The binder covers a largely helical, hydrophobic surface of retinol dehydrogenase 12 from Bdelloidea, bordered by loops that carry charged side chains.

Target sequence: MVTFICRKLARGHCYIPENIHLTGKTIIITGAASGIGRVSAIELAKLGAKVIVGIRGKSRSETTAESIRHEANVSDEKVIGYNLDLSDLSVVKAFADEILSHEERIDILLNNAGTMQKSHLLTADGFESQFGTNHMGHFYLTKLLLPLLIRSEARVINVSSMMHCVVDDRGIDYEFQCSPYRPIHAYAQSKLAQIWHACELQERFGCRGISAYSVHPGAIMTSLTREMPPFILVFIRLLYYLIGKSPYEGALTSLYCCLSKDVKPGEFYADCKQAEASPIVYNKTLAEECWNFSEKMINEKTH

Starting binder, a 68-residue minibinder: PSEKEIYEAGIKIAKKMSDETMAEMDERAAANPDGEDDERRNTNQLWTLFTLLQLELELRYRLRVLAQ

Modelled complex:
Amino acid sequence: MVTFICRKLARGHCYIPENIHLTGKTIIITGAASGIGRVSAIELAKLGAKVIVGIRGKSRSETTAESIRHEANVSDEKVIGYNLDLSDLSVVKAFADEILSHEERIDILLNNAGTMQKSHLLTADGFESQFGTNHMGHFYLTKLLLPLLIRSEARVINVSSMMHCVVDDRGIDYEFQCSPYRPIHAYAQSKLAQIWHACELQERFGCRGISAYSVHPGAIMTSLTREMPPFILVFIRLLYYLIGKSPYEGALTSLYCCLSKDVKPGEFYADCKQAEASPIVYNKTLAEECWNFSEKMINEKTH
Amino acid sequence: PSEKEIYEAGIKIAKKMSDETMAEMDERAAANPDGEDDERRNTNQLWTLFTLLQLELELRYRLRVLAQ
Repeated sequence: MVTFICRKLARGHCYIPENIHLTGKTIIITGAASGIGRVSAIELAKLGAKVIVGIRGKSRSETTAESIRHEANVSDEKVIGYNLDLSDLSVVKAFADEILSHEERIDILLNNAGTMQKSHLLTADGFESQFGTNHMGHFYLTKLLLPLLIRSEARVINVSSMMHCVVDDRGIDYEFQCSPYRPIHAYAQSKLAQIWHACELQERFGCRGISAYSVHPGAIMTSLTREMPPFILVFIRLLYYLIGKSPYEGALTSLYCCLSKDVKPGEFYADCKQAEASPIVYNKTLAEECWNFSEKMINEKTH
Repeated sequence: PSEKEIYEAGIKIAKKMSDETMAEMDERAAANPDGEDDERRNTNQLWTLFTLLQLELELRYRLRVLAQ
């Protein structure tokens, strides 16, 4: 009884709208090789959409697209893979150019890819790796596609995390001057930036047809837990069983934002409903600062 | 206490746990910079902290939703 009640709370009232067909729609998904991104790609392809997946590695992107087509039972043209490395702005540019040269519309951009790093690594463009990959890569991709997104009256969904709550009221440290490196805080900053990006995108371009959303997918068990001591791992698995989500359950909020008519643009979603984010999310000055910093850095790094 | 106060207290606790864990890892690394066992222990401690923070924040969110 207690177990059943906890599982119901973890899932909430999460559902995909019925009778939605996406024939003629074009969707871009980052991070579709595994997890919730893969589930999202499969489910959207099943609804008839053309799904473009951005995955690191040209060969891997093609293999992943074929695997998704097979699982979704759709024809070859319904899922296409291109190389995308969000940690390298030149690769982001090449990916966007490939899309712009072949596609007449983008109805949904699902910015799903994310990475967690323990070491203080820099991207090819000199950013701290989690901020550079999770936020700056998606910021630049969205910027490059923006004219087509506007023409298509597209939805843009940024997959964030409740971990954004770890960032205190000072906001993002753009220079990452903490010594030593704080990997969890760096991750949290990148996820906050993704929420702010959706807020600012909506503020700036909502009147031109864009609808932007941010998503907390839930607590999804990852491969990171397999290296824990056995008795701790049993406790962690029990907690995930009680309040965690499978990759399929984790994809449902992203799919809800992609498909539902009942979503309010600019808002943060969890459990297929509007949720309250950390208070810092609603600080418009800090959100504008993040956008302006991101735009300045893109201009400097890409000329 | 209000729902907002409970949420804000959870954020403060999560930040404190993260800062304390990182400080412990830094002290261990400084004491034995070439220790392979310490490097693996720090890595395991980091991922355990990340997992526990994710679950704590998820639980607090769930309790907040339930209270509504």

All structures and changes in binding here are computed, not measured. Each round mutates the parent sequence, the best binder so far, and mutations carry forward only where stated.

## Round 1

Binder E58 hydrogen-bonds to target H216, while R62 forms a salt bridge with target D271. Are E58->D and R62->Y likely to make the binder stickier?

Prediction: No, likely less sticky. D58 keeps its hydrogen bond. Y62 still contacts target D271 but loses the salt bridge and hydrogen bonds to the backbone of target L9 and A10, a plausible cost.

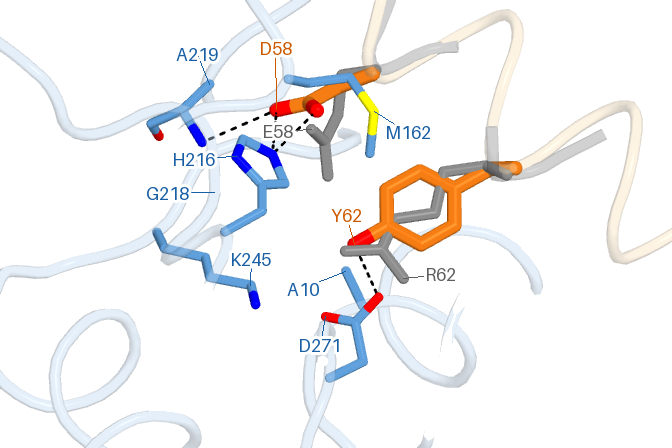
R62->Y and E58->D near target H216 and D271, with old side chains gray, new ones orange and target residues blue. Throughout, dashed lines are the polar contacts of just the one model drawn; a bond that most other predictions lack is treated as absent in the text.

## Round 2

Binder V65 grazes target K273, and L66 rests against target L9. True or false: V65->K with L66->G would boost affinity.

Prediction: False; expected affinity goes down. Neither replacement holds a steady contact, and the binder sits differently. Glycine may weaken the helix end as well as removing a hydrophobic contact.

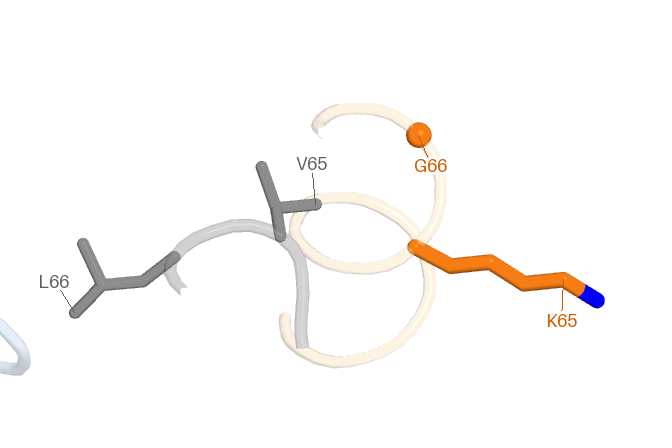
L66->G and V65->K, with the old binder overlaid on the new pose.

## Round 3

Binder M22 contacts target R182 and P183, T48 grazes target M228, and R64 pairs with target E276. Briefly: M22->Q, T48->M, R64->K and binding?

Prediction: They greatly impair modelled binding. No reliable bound arrangement emerges, so contacts cannot explain the loss.

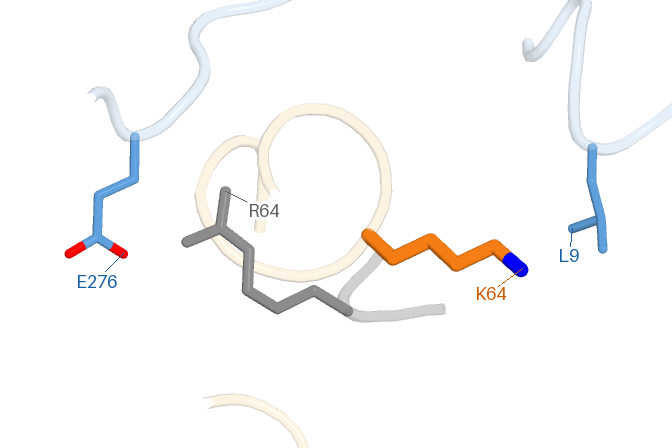
R64->K overlaid on the earlier pose, near target L9 and E276.

## Round 4

Binder L52 lies against target I236, and R62 pairs with target D271. Are L52->M and R62->E likely to make the binder stickier?

Prediction: No, likely less sticky. M52 only brushes target I236, and E62 puts a negative charge beside target D271, probably turning attraction into repulsion.

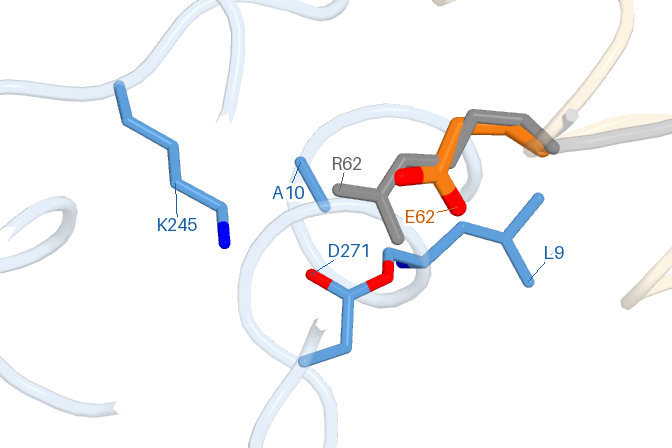
R62->E near target L9, A10, K245 and D271.

## Round 5

Binder F50 nestles among target M116, M163, I184 and Y187, and E58 hydrogen-bonds to target H216. True or false: F50->D with E58->M would boost affinity.

Prediction: False; computed affinity falls sharply. The binder cannot be placed reliably. Burying a charge among hydrophobic residues and giving up a hydrogen bond could both contribute.

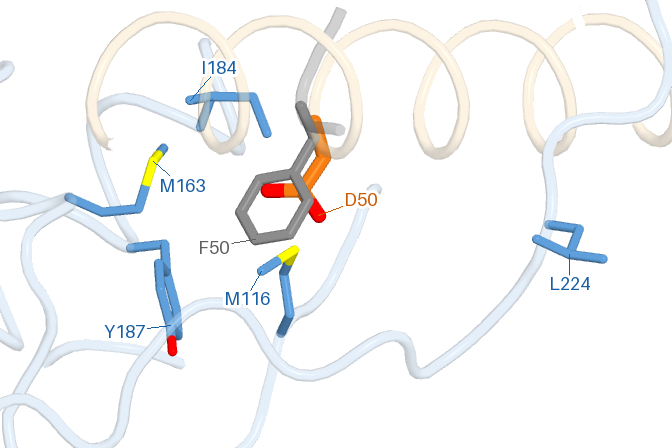
F50->D with target M116, M163, I184 and Y187.

## Round 6

Binder T51 touches target M228, I236 and Y240, while E58 reaches target H216, G218, A219 and I243. Briefly: T51->S, E58->D and binding?

Prediction: They improve modelled binding, and both carry forward. S51 gains a backbone hydrogen bond with target Y240, and D58 retains the bond to target H216. Smaller side chains may let the helix settle better.

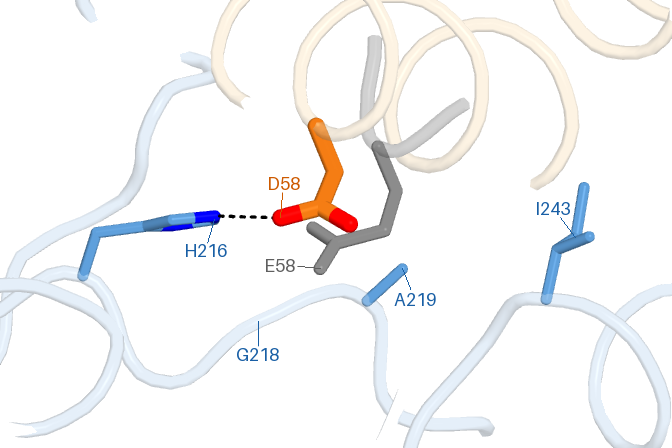
E58->D with target H216, G218, A219 and I243.

## Round 7

Binder L52 and L59 meet target I236 and I243, respectively. Are L52->M and L59->V likely to make the binder stickier?

Prediction: No, likely less sticky. M52 keeps its contact, but the shorter V59 hardly reaches target I243, suggesting looser hydrophobic packing.

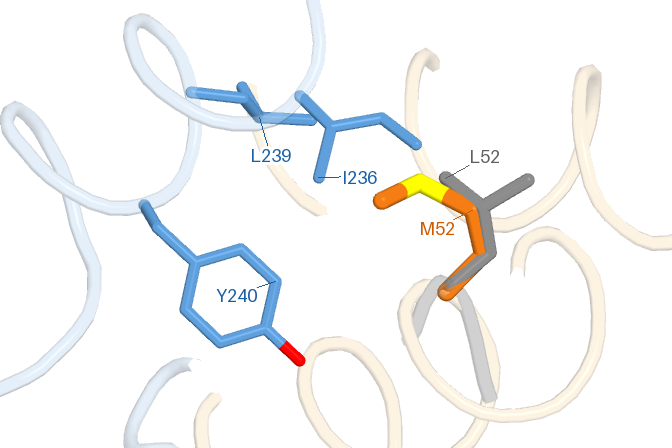
L52->M beside target I236, L239 and Y240.

## Round 8

Binder L46 touches target K118, P183 and I184; F50 touches target M116, M163 and Y187; D58 hydrogen-bonds to target H216. True or false: L46->V, F50->L and D58->F would boost affinity.

Prediction: False; expected affinity drops steeply. V46 retains only target P183, L50 misses target Y187, and F58 cannot make the hydrogen bond. Any of these losses may matter.

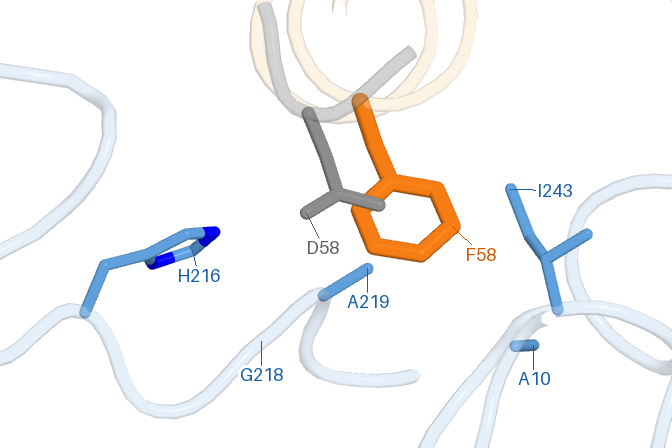
D58->F near target H216, A219 and I243.

## Round 9

Binder G10 has no steady contact, T48 grazes target M228, I232 and I236, and S51 meets target I236 and Y240. Briefly: G10->M, T48->D, S51->A and binding?

Prediction: They improve computed binding, and all three join the parent sequence. M10 reaches target L239 and L242, D48 hydrogen-bonds to the backbone and side chain of target T225, and A51 stays against target Y240. Both added hydrophobic coverage and a polar anchor on the loop may help.

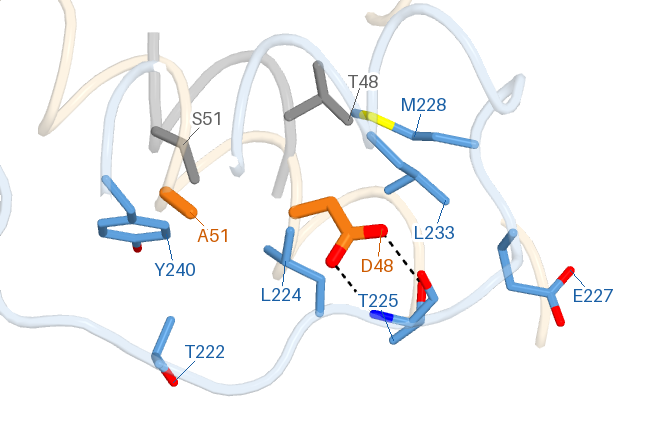
T48->D and S51->A near target L224, T225, M228 and Y240.

## Round 10

Binder A14 and R41 skim target F235 and E227, respectively, while L55 sits among target A219, L239, Y240 and I243. Are A14->R, R41->V and L55->F likely to make the binder stickier?

Prediction: No, likely far less sticky. F55 adds target G244 and V41 remains peripheral, but R14 finds no partner and the binder's first helix loses contacts. The added bulk may disturb its seating.

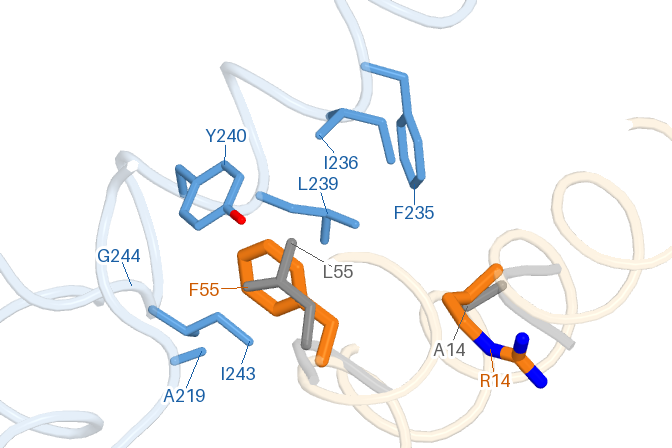
L55->F and A14->R near target F235, L239, Y240 and I243.

## Round 11

Binder W47 lies on target M116 and Q117, and L53 on target M163 and I184. True or false: W47->S with L53->F would boost affinity.

Prediction: False; expected affinity stays about level. F53 keeps the same partners, and S47 hydrogen-bonds to target K118, perhaps offsetting the lost ring.

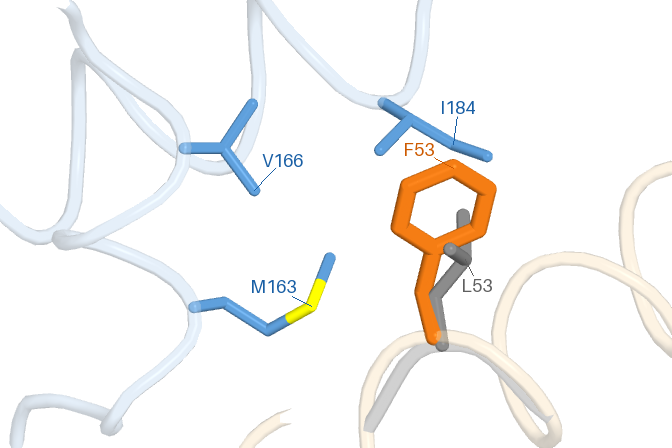
L53->F beside target M163, V166 and I184.

## Round 12

Binder R40 forms a salt bridge with target E227, and N44 touches target T225 and E227. Briefly: R40->K, N44->K and binding?

Prediction: Essentially no effect is expected. K40 loses the salt bridge while K44 gains a backbone hydrogen bond with target T225, possibly an even trade.

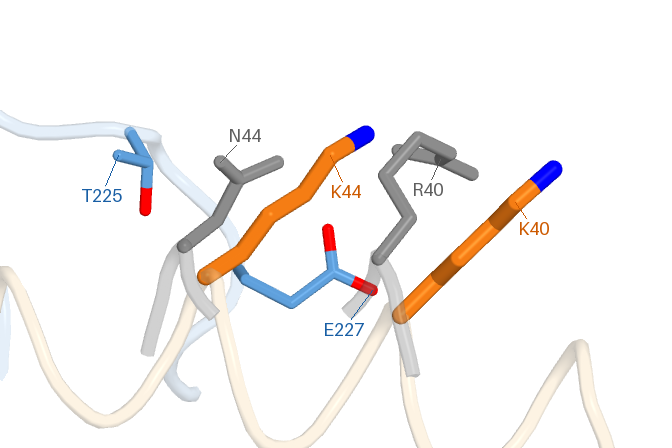
N44->K and R40->K near target T225 and E227.

## Round 13

Binder I13 touches target F235, and L49 touches target I184. Are I13->L and L49->I likely to make the binder stickier?

Prediction: No, likely unchanged. Both keep their partners, presumably because leucine and isoleucine offer similar hydrophobic bulk.

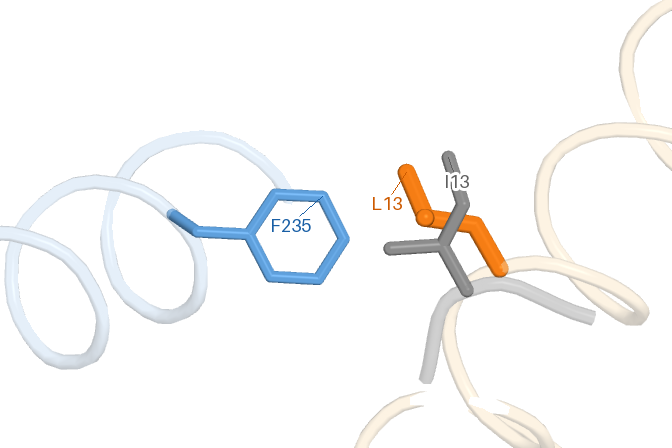
I13->L beside target F235.

## Round 14

Binder I13 and L52 both contact target F235, with L52 also meeting target I236. True or false: I13->S with L52->I would boost affinity.

Prediction: False; modelled affinity falls sharply. S13 still touches target F235, but I52 does not, and the binder's first helix sheds other contacts. A small polar serine and a differently branched isoleucine probably cover this aromatic ring poorly.

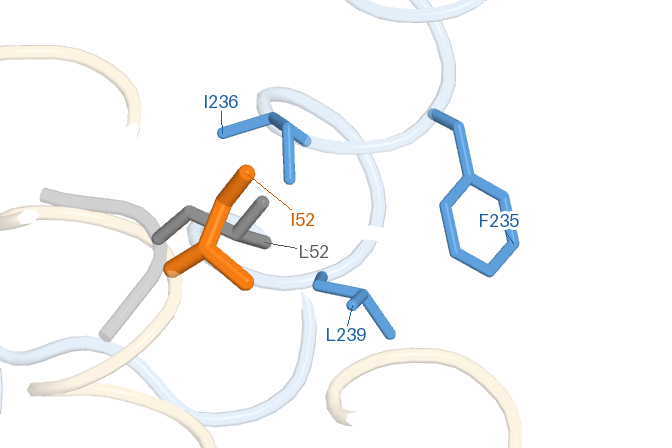
L52->I near target F235, I236 and L239.

## Round 15

Binder G35 lies in a loop without steady target contact, while L46 touches target K118, P183 and I184. Briefly: G35->D, L46->F and binding?

Prediction: They improve computed binding, and both are kept. F46 retains those partners and adds target M116, suggesting that the ring fills the patch better. D35 makes no steady contact, though it could help indirectly.

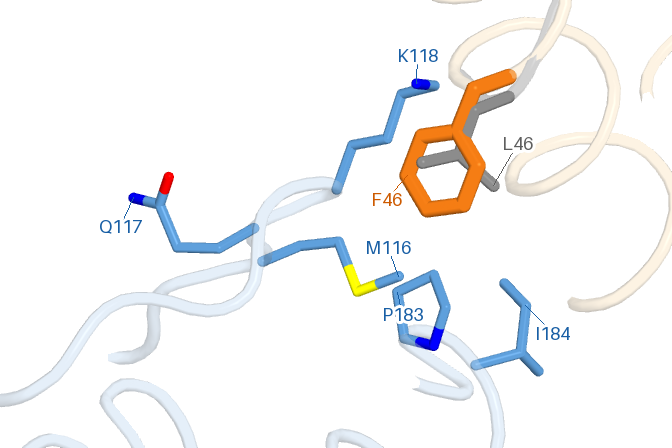
L46->F among target M116, K118, P183 and I184.

## Round 16

Binder R41 now pairs with target E227, and F50 contacts target M116, M163, I184 and Y187. Are R41->N and F50->I likely to make the binder stickier?

Prediction: No, likely less sticky. N41 forfeits the salt bridge, and I50 loses target M163 and Y187. Lost charge pairing and an underfilled pocket are both plausible causes.

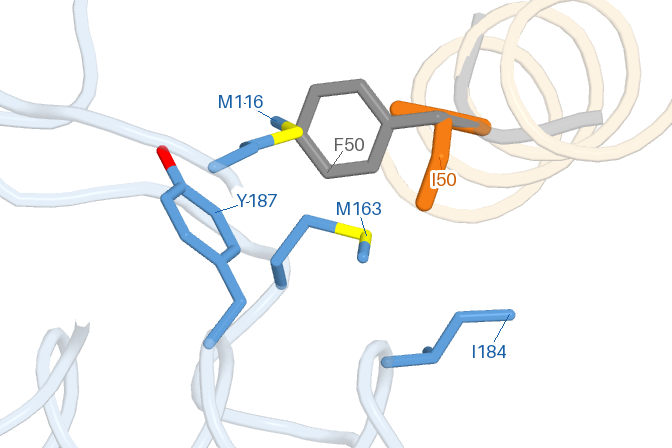
F50->I with target M116, M163, I184 and Y187.

## Round 17

Binder L49 grazes target M228, and L57 rests on target M162 and M163. True or false: L49->Y with L57->W would boost affinity.

Prediction: False; expected affinity stays about level. Y49 reaches target I184, while W57 exchanges target M162 for C165 and V166. The larger rings seem to redistribute packing without improving it.

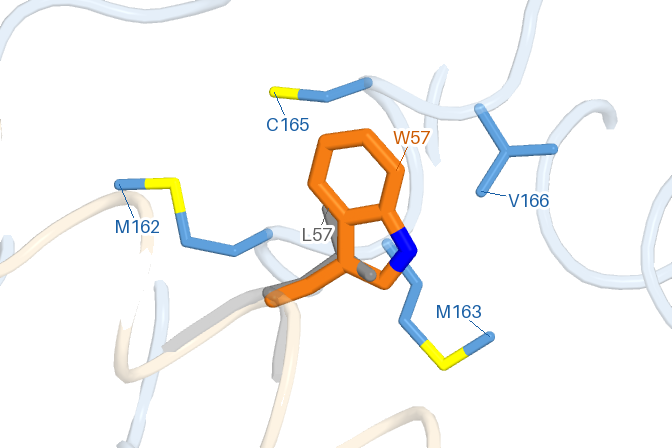
L57->W near target M162, M163, C165 and V166.

## What this target wants

The best design comes from round 15 and is predicted to bind far better than the start. Overall it carries G10->M, G35->D, L46->F, T48->D, T51->A and E58->D.

Final binder: PSEKEIYEAMIKIAKKMSDETMAEMDERAAANPDDEDDERRNTNQFWDLFALLQLELDLRYRLRVLAQ

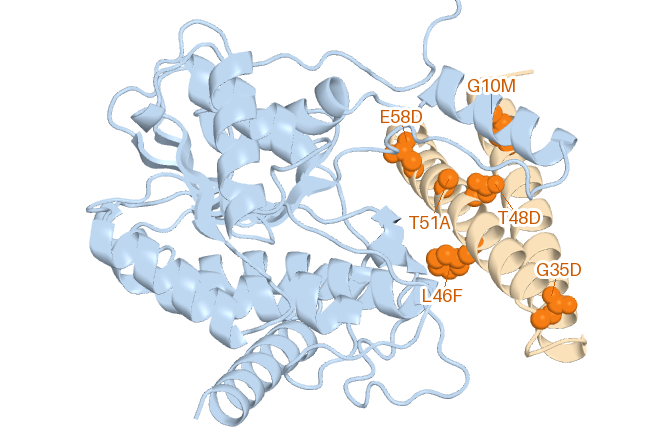
The final complex, with the target pale blue, the binder pale orange and side chains that differ from the start as orange spheres.

The predictions favor a hydrophobic face on the binder's second helix. Aromatic F46 and F50 cover the patch around target M116 and I184, while leucines 52, 55 and 59 follow the target helix spanning F235 to I243. Binder position 51 suits a small side chain, and M10, I13 and M17 extend the hydrophobic coverage from the first helix.

They also favor matched polar partners: binder D48 with target T225, D58 with target H216, R41 with target E227, and R62 with target D271. Binder positions 40, 44, 47, 49, 53 and 57 appear tolerant of the replacements tried.

The predictions disfavor designs with smaller or charged residues at binder position 50, hydrophobic ones at 58, an acid at 62, poorer coverage of target F235 and I243, or added bulk at binder positions 14 and 55. Because the mutations come in groups, each single-position preference remains an inference.